Substitutions in a nanobody against a Leptospira ParA family protein

The target was a ParA family protein from Leptospira, possibly a single domain of it.

Target sequence: MKIITVASLKGGVGKTTLSIFLSLALQSAKKKILAIDLDHNNNLTDFFLRDEEVDTIQEKSIGRVLKGALPIQESIFKSPLNVDIIPSVPELSQIAFELLFDTAAPLRFDSMLRNLKYDFVLIDTPPAISFELSCGLHVADTVLCPVGYSRWNIQGYSILESKVKRAGENKLFIGVPSSVTDKRVETLREGGLSLTKALIHKSEAIATASDSGKPLKEGSTSAEEFRILAKEIAKI

Starting nanobody, numbered sequentially like the target: QLQLVESGGGLVQAGGSMRLSCAASGTIINYAIGWHRQAPGKQRELVAKINEKWILYDDSVKGRFTISRDNTKNTVYLQMNSLKVEDTAVYYCAAATLDPFNGIYWGQGTQVTVSS

Predicted starting complex, target first:
Amino acid sequence: MKIITVASLKGGVGKTTLSIFLSLALQSAKKKILAIDLDHNNNLTDFFLRDEEVDTIQEKSIGRVLKGALPIQESIFKSPLNVDIIPSVPELSQIAFELLFDTAAPLRFDSMLRNLKYDFVLIDTPPAISFELSCGLHVADTVLCPVGYSRWNIQGYSILESKVKRAGENKLFIGVPSSVTDKRVETLREGGLSLTKALIHKSEAIATASDSGKPLKEGSTSAEEFRILAKEIAKI
Amino acid sequence: QLQLVESGGGLVQAGGSMRLSCAASGTIINYAIGWHRQAPGKQRELVAKINEKWILYDDSVKGRFTISRDNTKNTVYLQMNSLKVEDTAVYYCAAATLDPFNGIYWGQGTQVTVSS
């Protein structure tokens, strides 16, 4: 089982869309996938569980697992798209503050995850330095960071790289060229960053599918790009 | 490394008031700051904690203690009113990022003694 955390220190850079469509591409390759929403903005949850009752999500959210109030197995939902998910709620950020100075909480979370039976666990994190990000980085085998046009993305990349190294020597940190042109990718690869060979071009279809809660159209350029990325990530 | 220095402790009569200060060696804006206390023969316990969004109090001090922060002075305060003999302890200031693996910075502590 491999745990993959998707992280960025800037919002609106394709972090959650990467989490969504990579998990779907891995599932299409007949892998057993668990997605975990560690972002209090709960966009991953909104995509996969958009018709689920709010009270049911609240009772079985990741925040209750982190507090030790709910066994992790009881927080797992089956989504209509055959990606299992542990949902988030807005109150997760307050629960993170309540867990402040509980140094065992991330270790308990890691232990709970390692008892699960999935091919991949994909963790979506908030776009900020936080308790939730640190839990995600701690448990990860691989951390993926979307990288695009902005200088702010490159600064965030370096900060995340340092945090991943402090979380463990055997953790892999890789940038994913996201929302890019071919020329931009050439510039990024010259900059000495550790990047995937796969890339995700800028596409309106990605935003449309994400907003509507639907998979990318089979055979589309964007769907193929995520399939190539999933194949690369599965071989790490 | 962030350093924390507590001050303002001492002897006070039950029912009295005291204000503790925690001065940090650098900016505290990205930290959560907590006051903990340790009575003789007891475990260290949380009293109150604060970050930019939230404050949390232990039930034993709610309504009597107030935590506040001054980011321009890199200082956190604990105003303690209606003090009880049970509040007698060494009070420690602690700072953490929201990253549980960056460690916790502790002050040296200040003694608070409440006499009847």

All structures and outcomes described here were predicted by computation, and none was measured.

1. Predicted affinity after L98A stood above that of the starting design. In the binder's CDR3, Leu98 had rested against target Leu100 and Ser130 while its backbone hydrogen-bonded to that of target Phe131. Alanine gave up the Leu100 contact but kept the others. The backbone pairing may have mattered more here than a large side chain, although the contacts did not show why trimming helped. L98A was carried forward.

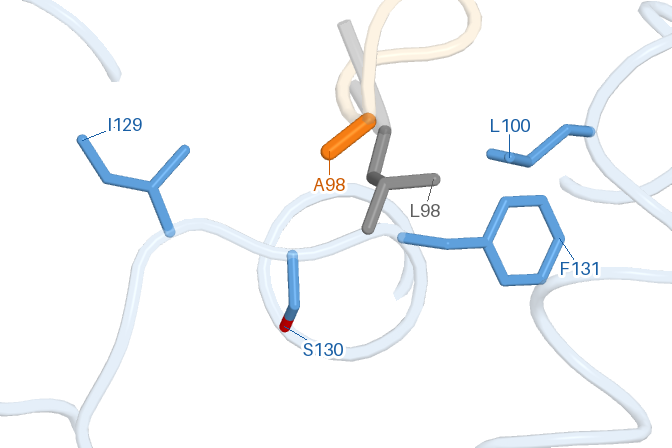
L98A is shown with the old side chain in gray, the new one in orange, and target Leu100, Ile129, Ser130 and Phe131 in blue. The close-ups each come from a single predicted structure, whose polar contacts are dashed; the text follows the consensus of the predictions, so the two can differ.

2. The computed verdict on I50W was reduced binding relative to the best design so far. Binder Ile50, in CDR2, only grazed target Phe97, and tryptophan did the same. The contacts left the loss unexplained, though the bulky, rigid indole may have been hard for the nanobody to accommodate. Ile50 was retained.

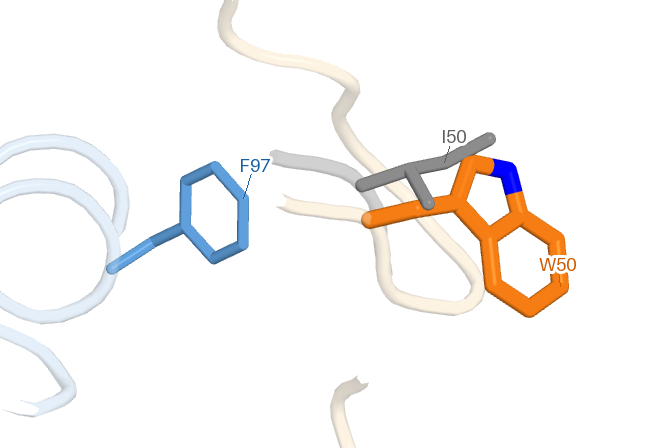
I50W is shown beside target Phe97.

3. Against this target, I104L was predicted to be unfavorable. Binder Ile104, in CDR3, had lain against target Phe101 and Thr103, whereas leucine reached only Phe101. Nearby, binder Pro100 lost contact with target Phe131, and the binder's own Phe101 exchanged target Pro106 for Ala167. Moving the branch point of the side chain had apparently disturbed the fit of the loop, even though its size was unchanged. Ile104 stayed.

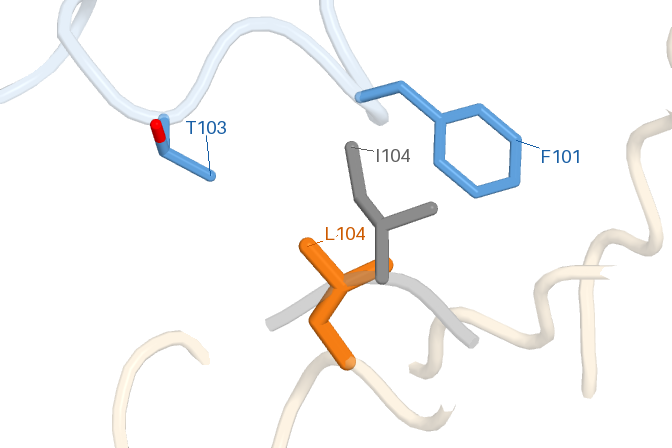
I104L is shown with target Phe101 and Thr103.

4. The I50M variant, modeled in complex with the target, seemed about as strong a binder as the best design so far. Like isoleucine, methionine scarcely reached target Phe97. Binder Leu56 settled against that ring, without evident benefit. Position 50 thus appeared to accept a flexible hydrophobic chain more readily than tryptophan, but the substitution was not kept.

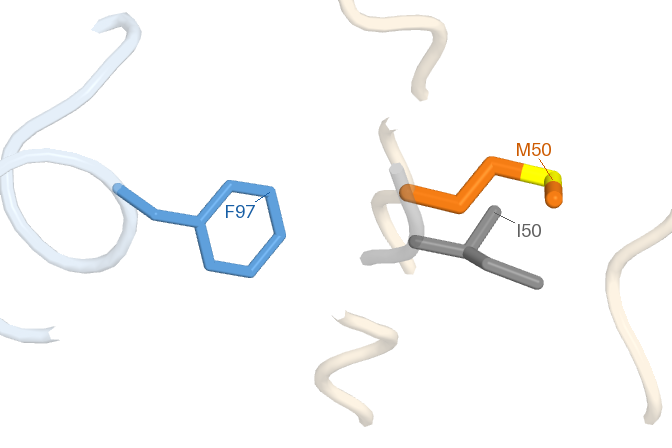
I50M is shown next to target Phe97.

5. The modeled complex suggested that D99T greatly loosened binding compared with the best design so far. In that design, Asp99 of the binder's CDR3 made only glancing contact with target Ser134 and Lys163. Threonine brushed these residues as well as target Ile129 and Ser130. Such faint contacts hardly explained so large a loss. However, Asp99 had formed a salt bridge with Lys163 in the starting model, so removal of the negative charge was a plausible cause. Asp99 was retained.

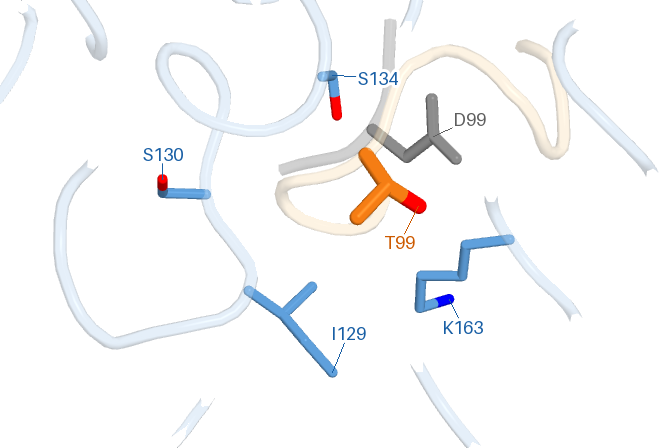
D99T is shown among target Ile129, Ser130, Ser134 and Lys163.

6. Expected affinity after I55F stood roughly level with that of the best design so far. At this CDR2 position, both isoleucine and phenylalanine made only marginal contact with target Phe97. An aromatic ring generally needs a surface to lie against before it adds to binding, and this one seemed to find little. The substitution was set aside.

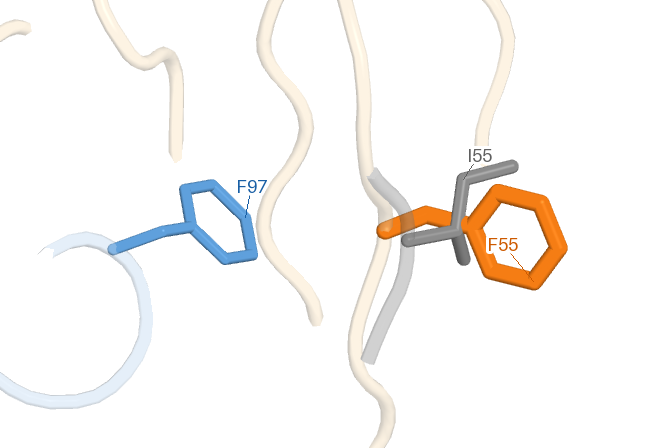
I55F is shown near target Phe97.

7. For L56Y, the predicted verdict was reduced binding. Binder Leu56, in CDR2, had skimmed target Phe97 and Glu98, while tyrosine pressed against Phe97. Closer packing therefore did not give a better design, and the contacts offered no clear reason. The larger ring or its polar hydroxyl may have carried a cost at this site. Leu56 stayed.

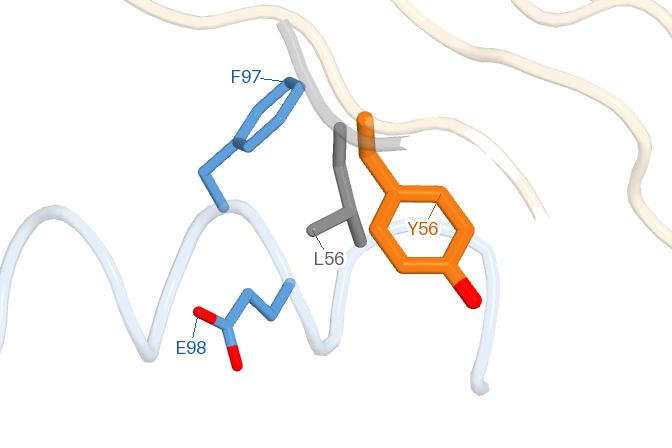
L56Y is shown with target Phe97 and Glu98.

8. The computed effect of N102E on binding to the target was favorable. Binder Asn102, in CDR3, had been only just within reach of target Arg166, whereas glutamate formed a salt bridge with target Lys163. Its greater length and negative charge probably suited this basic stretch of helix. N102E was carried forward, making L98A+N102E the best design so far.

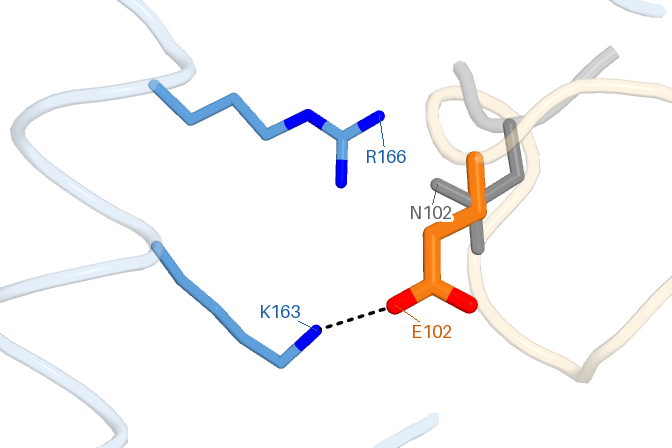
N102E is shown beside target Lys163 and Arg166.

9. Modeled with the target, the D99L variant appeared to be a weaker binder than the best design so far. In that design, binder Asp99 hydrogen-bonded to target Ser134 and formed a salt bridge with target Lys163. Leucine lay against both, and against target Ile129, but could make neither polar interaction. Binder Phe101 also shifted from target Pro106 and His138 to Arg166 and Ala167. Together with D99T, this suggested that neither a small polar group nor hydrophobic packing could replace the carboxylate. Asp99 was again retained.

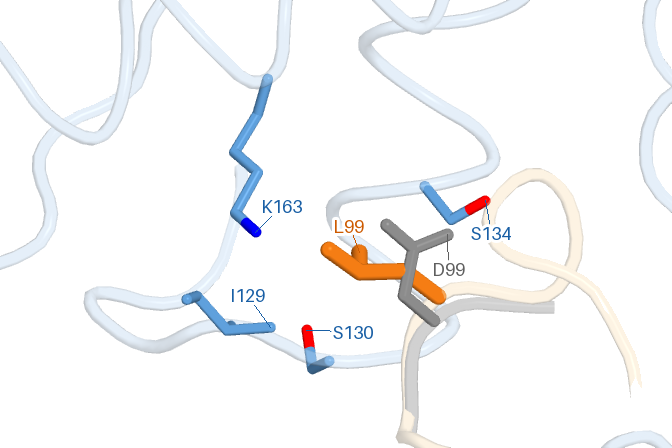
D99L is shown among target Ile129, Ser130, Ser134 and Lys163.

10. The modeled complex suggested that I55L left binding essentially unchanged. Leucine, like isoleucine, stayed at the fringe of target Phe97. Elsewhere, Ala32 of the binder's CDR1 lost its contact with target Leu100 at no apparent cost. As with I55F, the side chain at position 55 seemed too peripheral to matter much, and Ile55 stayed.

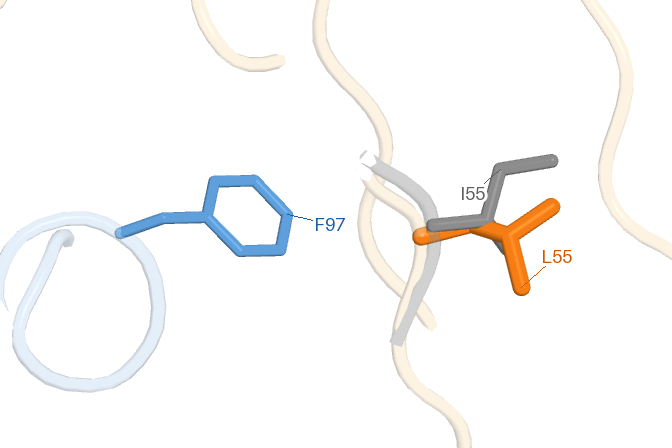
I55L is shown next to target Phe97.

11. Predicted affinity after W54F was about level with that of the best design so far. Binder Trp54, in CDR2, covered Ser93, Gln94 and Phe97 on a target helix, and phenylalanine covered the same residues. The smaller aromatic ring was apparently sufficient for this surface. It offered no advantage, however, and Trp54 was kept.

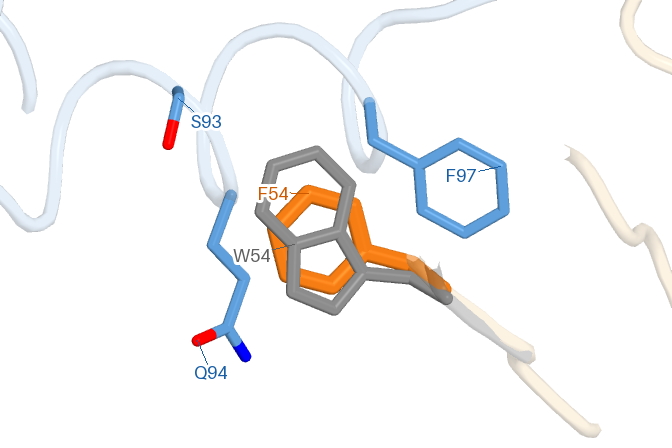
W54F is shown with target Ser93, Gln94 and Phe97.

12. The computed verdict on W54L was reduced binding. Leucine preserved the contacts that binder Trp54 had made with target Gln94 and Phe97, but no longer reached Ser93. Binder Leu56 gained packing against target Phe97, which did not make up the difference. Since phenylalanine had been tolerated, a broad, flat ring probably spanned this helix better than a branched aliphatic chain. Trp54 remained.

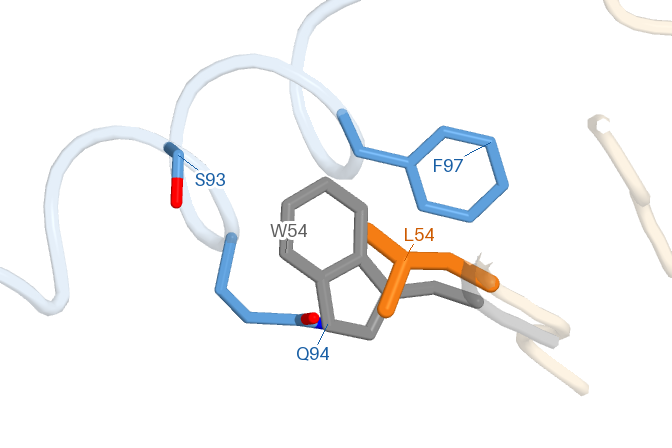
W54L is shown beside target Ser93, Gln94 and Phe97.

13. For binding to the target, P100I was predicted to be favorable. Binder Pro100, in CDR3, had sat against target Phe131 and Ser134. Isoleucine kept these contacts, reached target Pro106 and made a backbone hydrogen bond to Ser134. Binder Ala98 also gained a backbone hydrogen bond to Ser134, while binder Phe101 gained one to target Arg166 and traded target Pro106 for Leu137. Proline restricts the backbone and lacks an amide hydrogen, so replacing it may have let the loop bond more fully while the new side chain filled a hydrophobic patch. P100I was carried forward.

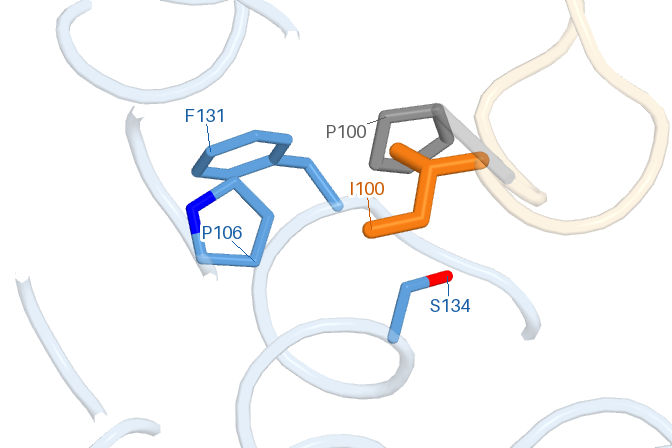
P100I is shown with target Pro106, Phe131 and Ser134.

14. The W54L variant, now modeled on the design carrying P100I, seemed a weaker binder than that design. Leucine again touched target Gln94 and Phe97 but lost the contact that tryptophan had made with Ser93. This time, the backbone hydrogen bond between binder Ala98 and target Phe131 also disappeared. The recurring loss supported a preference for an aromatic residue at position 54, and Trp54 was retained.

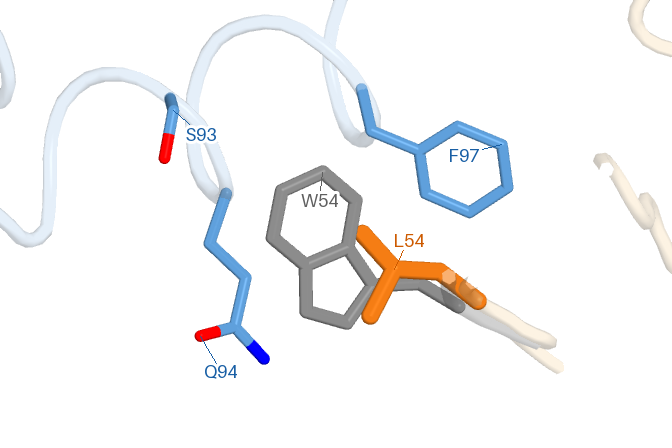
W54L is shown near target Ser93, Gln94 and Phe97.

The best design overall was L98A+P100I+N102E. Its predicted binding was far better than that of the starting nanobody, and its interface was modeled with confidence.

Final sequence: QLQLVESGGGLVQAGGSMRLSCAASGTIINYAIGWHRQAPGKQRELVAKINEKWILYDDSVKGRFTISRDNTKNTVYLQMNSLKVEDTAVYYCAAATADIFEGIYWGQGTQVTVSS

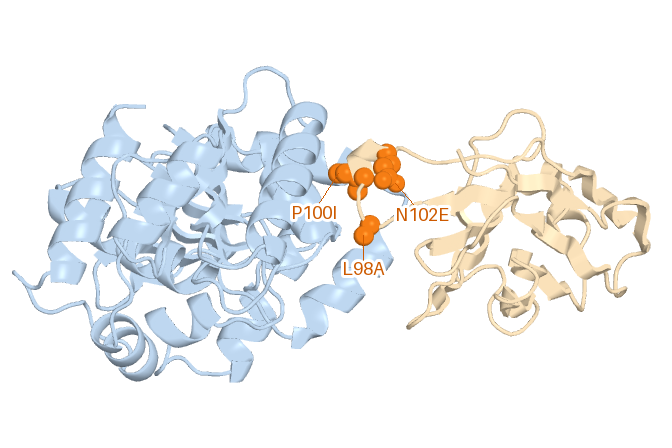
The whole final complex is shown with the target in pale blue, the binder in pale orange, and the side chains changed by L98A+P100I+N102E as orange spheres.

The predictions favored a binder that engaged two parts of this target. The first centered on target Phe97 and Phe101. Binder Lys49, Asn51 and Trp54 lay against Phe97, while binder His36, Lys49, Ala94, Ala96 and Ile104 surrounded Phe101. Lys49 also hydrogen-bonded to the backbone of target Phe97, Glu98 and Leu100. Of these binder positions, only 54 and 104 were varied: the former favored an aromatic ring, and the latter isoleucine over leucine.

The second part comprised target Ser130 to His138, together with Pro106 and the helix bearing Lys163 and Arg166. Here the predictions favored a CDR3 with a small residue at 98, aspartate at 99, and isoleucine rather than proline at 100, with binder Phe101 supplying further packing. Glutamate was preferred to asparagine at 102, although only Asp99 showed a salt bridge to target Lys163 in the final model.

The predictions argued against removing the binder's charge at 99, placing leucine at 54 or 104, or introducing tryptophan at 50 or tyrosine at 56. Hydrophobic exchanges at the peripheral position 55 made little computed difference.